# Mutating a minibinder against Autophagy-related protein 101

Target, Autophagy-related protein 101: MAIQRNAPLIHWNFFLALEDDLDRLSRFIDLSGNNDTYSIEIARLLLSASSEVDIVLKQLCKQIDSSSSASSIGGYFDVVSIRIPDFFTFQVTIPRHELTLTPWIDWIARETPPLWWSDHNKVKHTRHQNFSRANLKNCLNALAGLYISVLYLHRPEAEAGRLLGLPKLFNVSDAHFGGTQMGRFGNSFKYKF

Starting minibinder: QRPPQVFARLPPEQALELAALALRPALERYRRARREGEGTPEEARRRYLRAVREIQKAAAVVFPAEEVVRLAHESSPGALSEEEARRLLNS

The predicted pose of the binder on its target:
Amino acid sequence: MAIQRNAPLIHWNFFLALEDDLDRLSRFIDLSGNNDTYSIEIARLLLSASSEVDIVLKQLCKQIDSSSSASSIGGYFDVVSIRIPDFFTFQVTIPRHELTLTPWIDWIARETPPLWWSDHNKVKHTRHQNFSRANLKNCLNALAGLYISVLYLHRPEAEAGRLLGLPKLFNVSDAHFGGTQMGRFGNSFKYKF
Amino acid sequence: QRPPQVFARLPPEQALELAALALRPALERYRRARREGEGTPEEARRRYLRAVREIQKAAAVVFPAEEVVRLAHESSPGALSEEEARRLLNS
Repeated sequence: MAIQRNAPLIHWNFFLALEDDLDRLSRFIDLSGNNDTYSIEIARLLLSASSEVDIVLKQLCKQIDSSSSASSIGGYFDVVSIRIPDFFTFQVTIPRHELTLTPWIDWIARETPPLWWSDHNKVKHTRHQNFSRANLKNCLNALAGLYISVLYLHRPEAEAGRLLGLPKLFNVSDAHFGGTQMGRFGNSFKYKF
Repeated sequence: QRPPQVFARLPPEQALELAALALRPALERYRRARREGEGTPEEARRRYLRAVREIQKAAAVVFPAEEVVRLAHESSPGALSEEEARRLLNS
């Protein structure tokens, strides 16, 4: 009799899918030096990543504080700022494009979310007036933000090298990189928190 | 419950670099509010000053108060008056 161990890592798979789309986009628009470039595809990536971040942060808050009923970015701040203070300074890189991103660094109070989060809300609710906010800088930060959020949600798996599939673009800073694991089920990174 | 201690765990130079990175988006919000008329410039300035204060509080263990004010001036020339800088030093 087979035992179904964990639920599928749907949020990790979701991140990998969006990241793959970003890699395809990079064949047409250099990811460096084009921060203000906006397009329908960039808007799609920004909105999809940001929507997934909301879902992941809600679950993360319940995981680290089972009494949490947080359902807004301010509520997530109240939980994360106490339980995971290192979340805010977590850096990721895109080595092939010489980028370093710290997407949560400007999340400084419950009423002060990251700029890319605020911009995604403007795009989502009034895109016809705010389409230029669906820019590459915000998209990169949203995807980086999702990466970090999913790593914390699945921290034991990430540390053990069990998040199967290597991102094509994203890595973590040296402080958080624990190596590459090669195995019969595929390759993965090991992470340090 | 303990407040965030992120800056206290870093070497001073790294903590200063990250504080500067945190201030850039707050400045961008302020500049957009002034250009695009979202709220009043006074409200946007108050939000920026609040962001500076929050970073000052988070970094107080690592930095002398005058370093936080200098960081704010370097990040946002013209957005922070001399009087506002002095008030931050007294808070």

Every structure and change in binding described here was predicted by computation, and none was observed in an experiment.

## The binder's helices against target residues 106 to 118

The first variant, E54N, was inferior by the score to the starting design. Glu54, in the binder's second helix, had rested against target Ile108, and with asparagine there the complex could not be modelled with confidence. The shorter, neutral side chain may have lacked the reach or the charge for this spot. The starting sequence remained the working design.

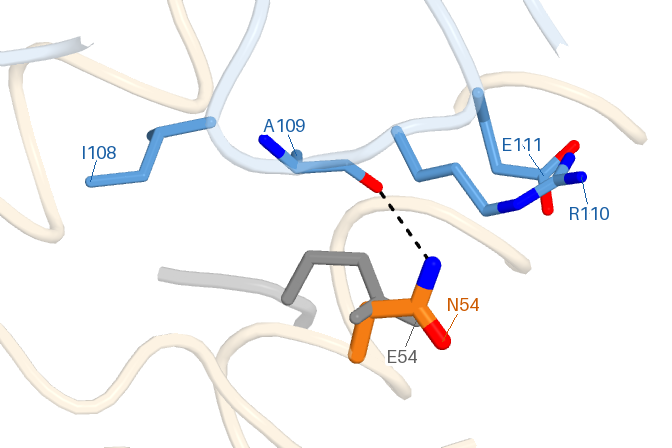
The E54N site, with the old side chain in gray, the new one in orange, and target Ile108, Ala109, Arg110 and Glu111 in blue. These views use one predicted model apiece and draw its polar contacts as dashes; only those that persist from model to model count as bonds in the text.

P25W/R29L, in the first helix, also scored as inferior. Binder Pro25 had lain against target Asp106 and Leu115, while binder Arg29 touched Leu115 and hydrogen-bonded to the target's Ser118 and the backbone of Pro113 and Pro114. No reliable arrangement emerged for the variant. Leucine cannot make those bonds and tryptophan may have been too bulky, but the two effects could not be separated.

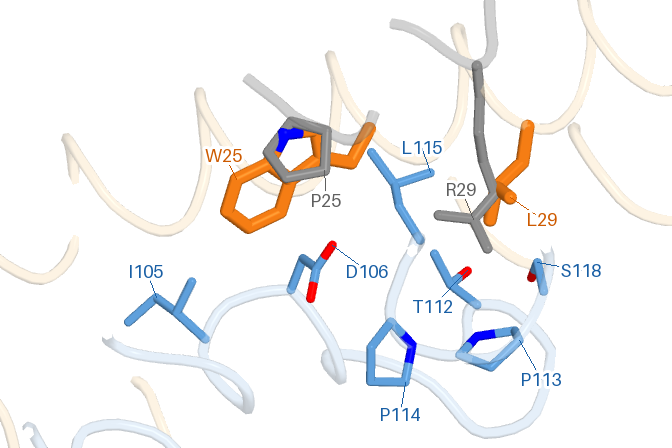
P25W/R29L beside target Asp106, Pro113, Pro114, Leu115 and Ser118.

## The N-terminal loop and the first helix

V6F was superior by the score and became the working design. In the binder's N-terminal loop, Val6 had touched target Pro85 and Thr89. Phenylalanine kept Pro85 and exchanged Thr89 for Phe88, suggesting that a broad ring suited this nonpolar patch better than a short, branched side chain.

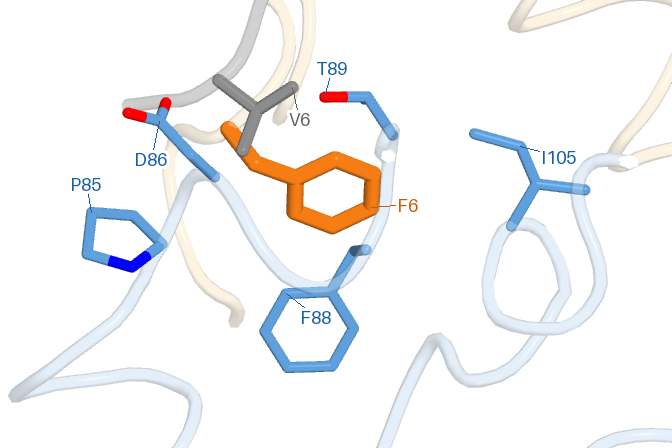
V6F with target Pro85, Phe88 and Thr89.

Made on that background, R29K proved inferior. Binder Arg29 had still been bonded to target Ser118 and the Pro113 backbone while leaning on Leu115, and the lysine variant could not be placed reliably. Since lysine preserves the charge, what mattered was probably arginine's flat guanidinium group, which can donate hydrogen bonds in several directions.

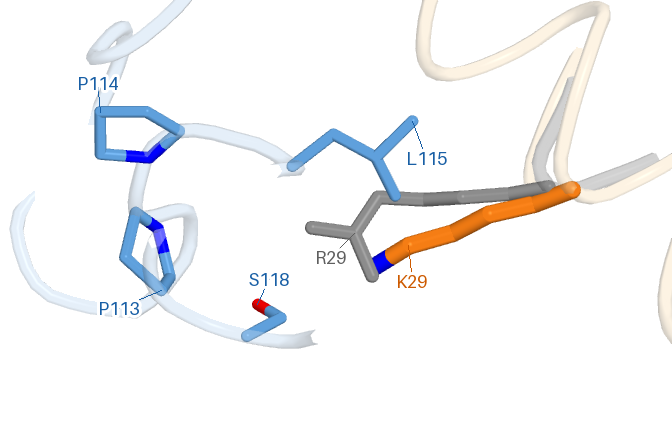
R29K near target Pro113, Pro114, Leu115 and Ser118.

The pair F6L/P25N came out superior, and both mutations were carried forward. Binder Leu6 retained target Pro85 and Phe88 and added Ser81. Binder Asn25 gave up proline's contact with target Leu115 but formed a hydrogen bond to Asp106, whose carboxylate is a natural partner for an amide. Elsewhere, binder Arg29 gained a salt bridge to that aspartate, binder Leu10 met target Thr89, and binder Ala22 drew away from target Ile105. This variant alone could not show which mutation had helped.

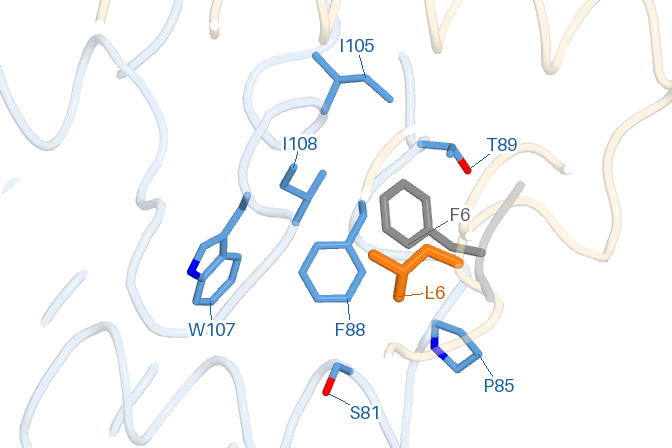
The F6L mutation among target Ser81, Pro85, Phe88 and Ile108.

By the score, N25D was far inferior to the new working design. Binder Asn25 had been hydrogen-bonded to target Asp106, and the aspartate variant gave no trustworthy model of the complex. The two side chains are nearly the same size, so the likely cause was chemical: a donor had been removed and one negative charge set beside another.

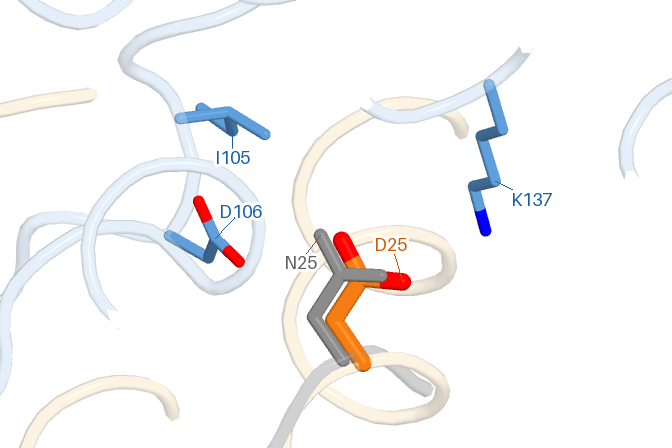
N25D with target Ile105, Asp106 and Lys137.

L6F, which restored phenylalanine while keeping Asn25, was far superior and became the working design. The ring held leucine's contacts with target Ser81, Pro85 and Phe88 and extended to Phe77 and Ile108, apparently filling a hydrophobic pocket more completely. Binder Phe7 shifted from target Ile105 to Ile108, and binder Glu54 met target Ala109, while binder Leu18 and Glu28 lost target Ile105 and Leu115, respectively. This sequence differed from the earlier V6F design only by P25N, so asparagine was also an advantage alongside Phe6.

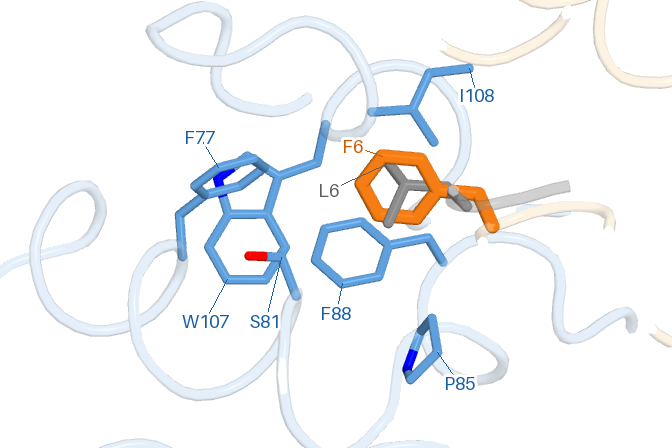
L6F surrounded by target Phe77, Ser81, Pro85, Phe88, Trp107 and Ile108.

## Along the face of the first helix

R29Y scored as inferior and was dropped. Tyrosine lay against target Thr112, Pro113 and Leu115 and kept a hydrogen bond to the Pro113 backbone, but arginine's bond to target Ser118 was gone. The extra packing seemingly did not make up for losing that bond and the positive charge.

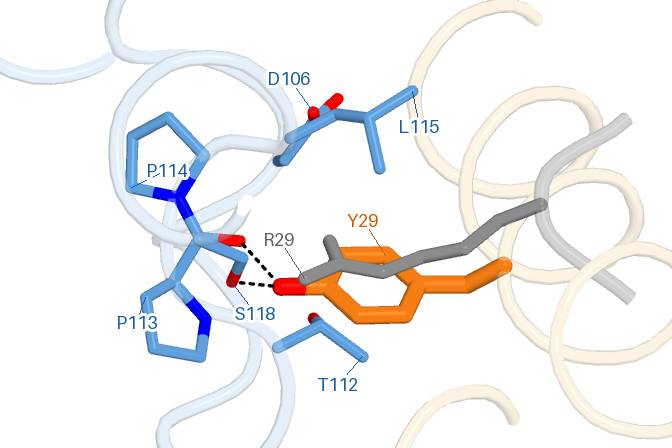
R29Y next to target Thr112, Pro113, Leu115 and Ser118.

A22M was likewise inferior by the score. Binder Ala22 had only grazed target Ile105, Asp106 and Ile108, whereas methionine settled against both isoleucines. Binder Leu18 regained target Ile105, but binder Leu21 lost it and binder Ile55 lost target Ile108. The longer side chain may have made its contacts at its neighbours' expense.

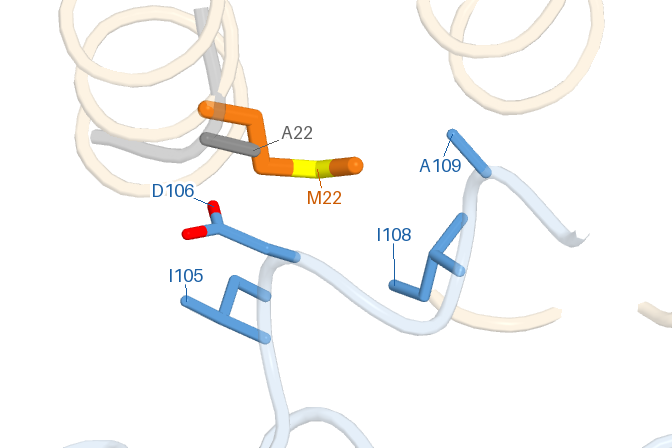
A22M facing target Ile105, Asp106, Ile108 and Ala109.

With A22Y/E38D, the result was far inferior. Binder Tyr22 pressed on target Ile105, Asp106 and Ile108, and binder Phe7 picked up Ile105. However, binder Ile55 again lost target Ile108, and binder Arg29 traded its bond to target Ser118 for a salt bridge with Asp106. In the loop after the first helix, the shorter Asp38 kept neither of Glu38's salt bridges to target Lys122 and Arg133. Crowding at one site and lost reach at the other could both have contributed.

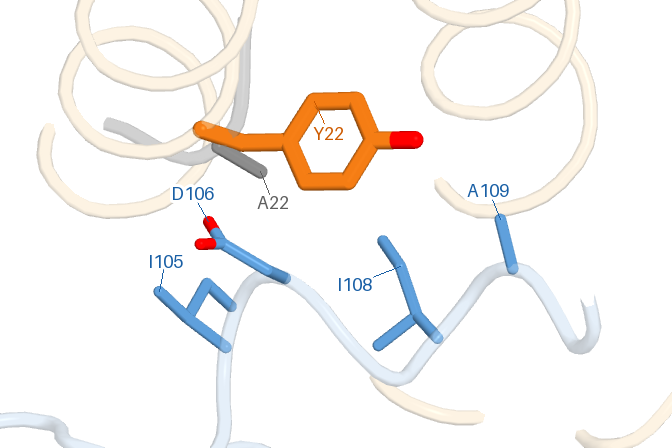
The A22Y mutation with target Ile105, Asp106, Ile108 and Ala109.

Q14L was about level with the working design and was not adopted. Binder Gln14, early in the first helix, had hydrogen-bonded to target Gln91, while leucine merely brushed the target's Gln91 and His176. Either the bond was worth little, or it was offset by new contacts from binder Leu18 and Ile55 to target Ile105 and Ala109, respectively.

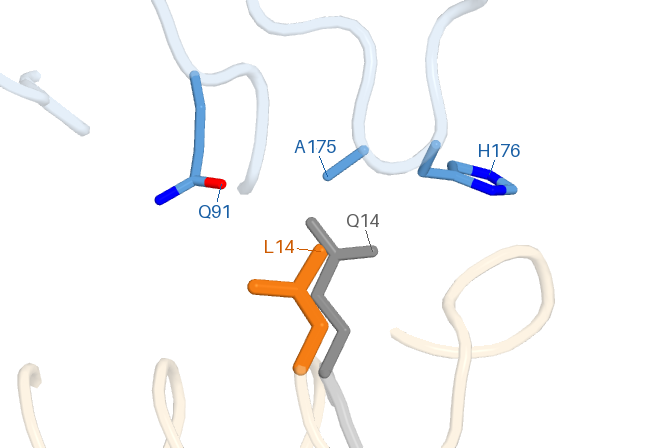
Q14L near target Gln91, Ala175 and His176.

## The binder's loops and adjoining helix positions

The score placed F6I as far inferior. Isoleucine still touched target Phe88 and Ile108 but lost Phe77, Ser81 and Pro85, and new contacts from binder Phe7 and Leu18 to target Ile105 did not rescue it. Hydrophobicity alone appeared insufficient, since a compact, branched side chain did not span the pocket as the ring had.

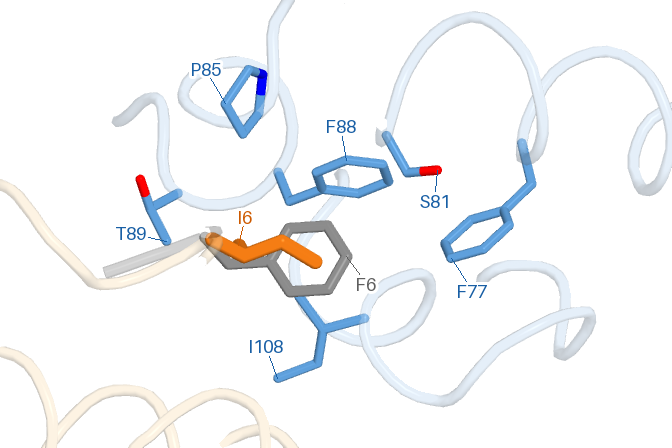
F6I among target Phe77, Ser81, Pro85, Phe88 and Ile108.

R9Y/R29L was far inferior as well. In the binder's N-terminal loop, Arg9 had formed a salt bridge with target Asp86, which tyrosine hardly reached. Binder Leu29 stayed on target Leu115 without the hydrogen bonds to Pro113 and Ser118. Binder Phe6 also came away from target Ser81, Pro85 and Ile108, although other binder residues gained contacts with target Ile105 and Leu115. Removing both polar anchors may have let the binder shift.

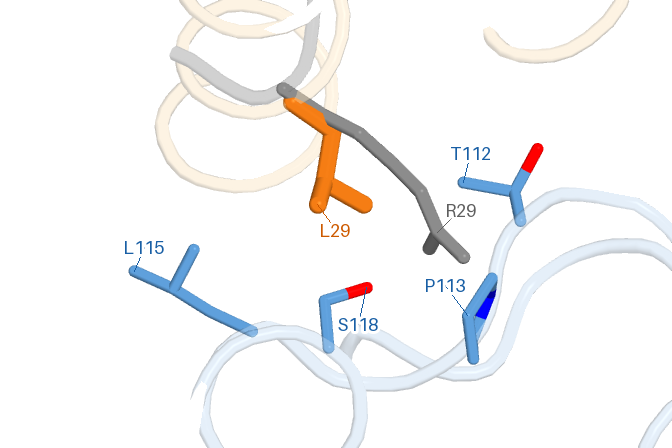
The R29L mutation near target Thr112, Pro113, Leu115 and Ser118, with the old binder laid onto the new pose.

E38Y left the score essentially unchanged, and Glu38 was retained. Tyrosine lay against target Lys122 in place of the salt bridges to Lys122 and Arg133. Meanwhile, binder Arg9 gained a hydrogen bond to the backbone of target Phe193, and binder Arg32 lost target Leu115. The salt bridges thus looked replaceable, which hinted, without proving it, that Tyr22 had been the greater problem in A22Y/E38D.

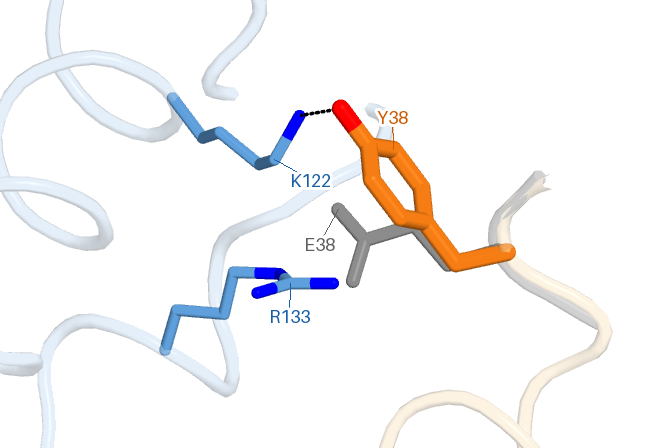
E38Y with target Lys122 and Arg133.

F6L/A22V turned out far inferior. Binder Leu6 kept target Pro85, Phe88 and Ile108 but lost Phe77 and Ser81, while binder Val22 made fuller contact than alanine with target Ile105, Asp106 and Ile108. Among other shifts, binder Pro3 replaced Pro4 against target Ser81. The earlier direct comparison of leucine and phenylalanine suggested that losing the ring could explain much of the drop, leaving valine's own effect uncertain.

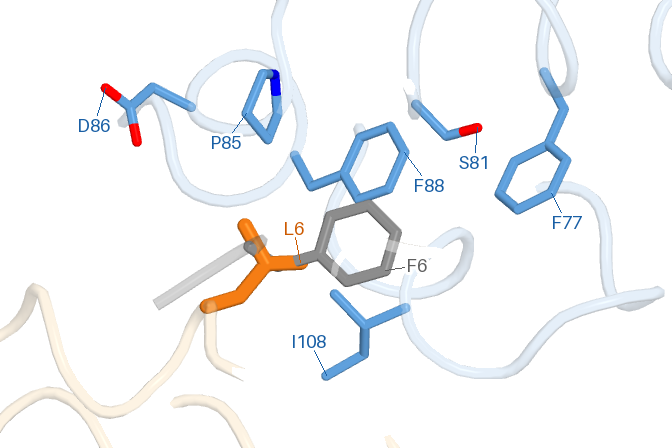
The F6L mutation beside target Phe77, Ser81, Pro85, Phe88 and Ile108.

## Around target Ile108, Thr89 and Asp86

I55V, in the binder's second helix, was roughly equivalent by the score and was not kept. Valine touched target Ile108 as isoleucine had, and binder Glu54 gained a contact with target Arg110. A slightly smaller branched side chain was apparently enough here.

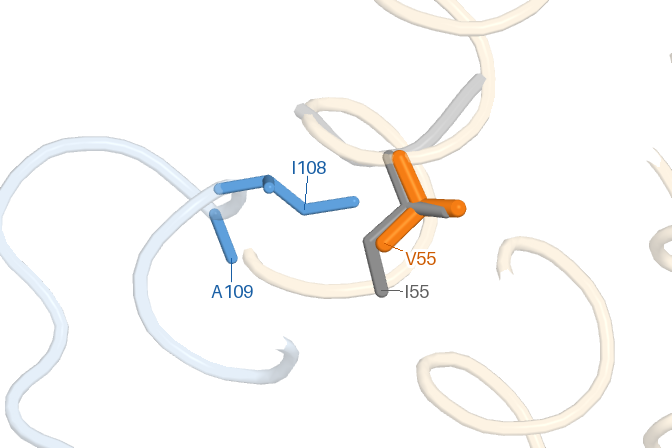
I55V with target Ile108 and Ala109.

R2K/F7L, with both mutations in the N-terminal loop, was inferior to the working design. Neither arginine nor lysine at binder position 2 made a lasting contact with the target. Binder Phe7 had rested on target Thr89 and Ile108, whereas leucine only skimmed Thr89, and binder Pro4 lost target Ser81 despite some gains along the helices. Losing the ring was the likelier cause, although it was not tested alone.

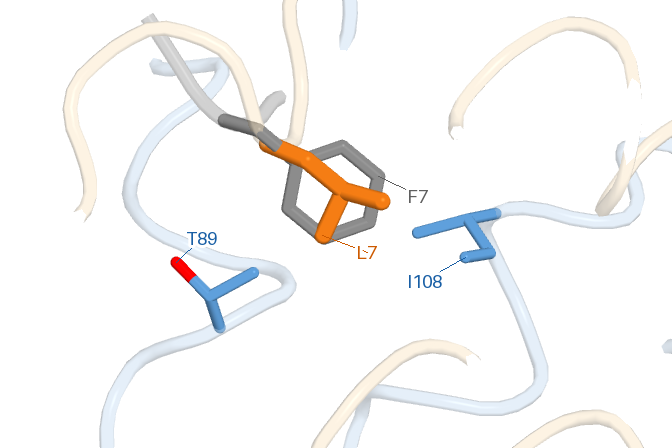
The F7L mutation near target Thr89 and Ile108.

R9K scored on a par with the working design, which kept its arginine. Lysine preserved the salt bridge to target Asp86 without arginine's additional packing against it. In contrast to binder position 29, this site seemed to need little beyond a positive charge on a long side chain.

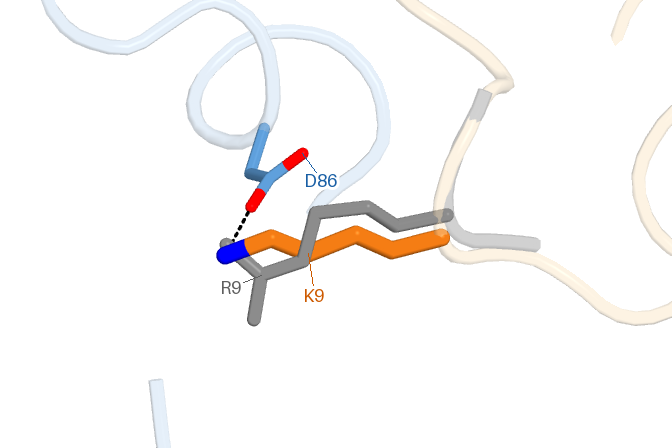
R9K opposite target Asp86.

## The whole interface

The best design overall carried V6F/P25N. It was far superior to the start by the score, and its interface was predicted with confidence.

Final sequence: QRPPQFFARLPPEQALELAALALRNALERYRRARREGEGTPEEARRRYLRAVREIQKAAAVVFPAEEVVRLAHESSPGALSEEEARRLLNS

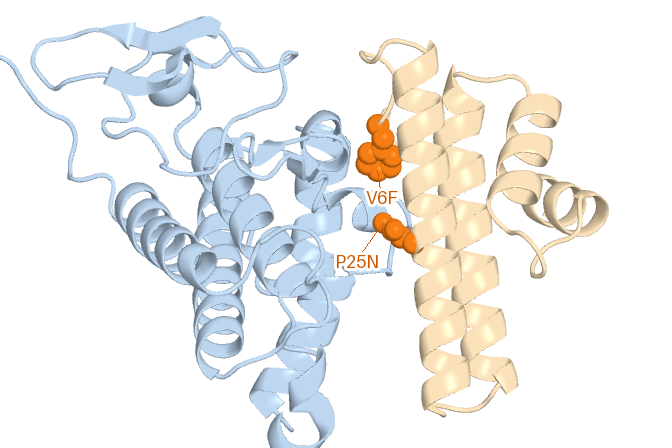
The whole final complex, with the target in pale blue, the binder in pale orange, and the side chains changed by V6F/P25N as orange spheres.

The predictions favored an aromatic anchor in the binder's N-terminal loop. Phenylalanine at position 6 spanned target Phe77, Ser81, Pro85, Phe88 and Ile108, and it outscored valine, leucine and isoleucine wherever that was the only difference. Binder Phe7 probably supported it by covering target Thr89 and Ile108, and either arginine or lysine at binder position 9 served to pair with target Asp86.

On the first helix, the predictions favored specific hydrogen-bond donors: asparagine at position 25 for target Asp106, and arginine at position 29 for target Ser118 and the Pro113 backbone. Binder position 22 did best as alanine, since every variant that enlarged it was inferior despite the added contact, although only methionine was tested alone. On the second helix, glutamate was preferred to asparagine at position 54. Binder positions 14, 38 and 55 were more forgiving, accepting leucine, tyrosine and valine, respectively.

For stronger predicted binding, the changes to avoid in the binder were a smaller aliphatic side chain at position 6, added bulk at 22, a negative charge at 25, and any replacement of Arg29 that gave up part of its hydrogen bonding.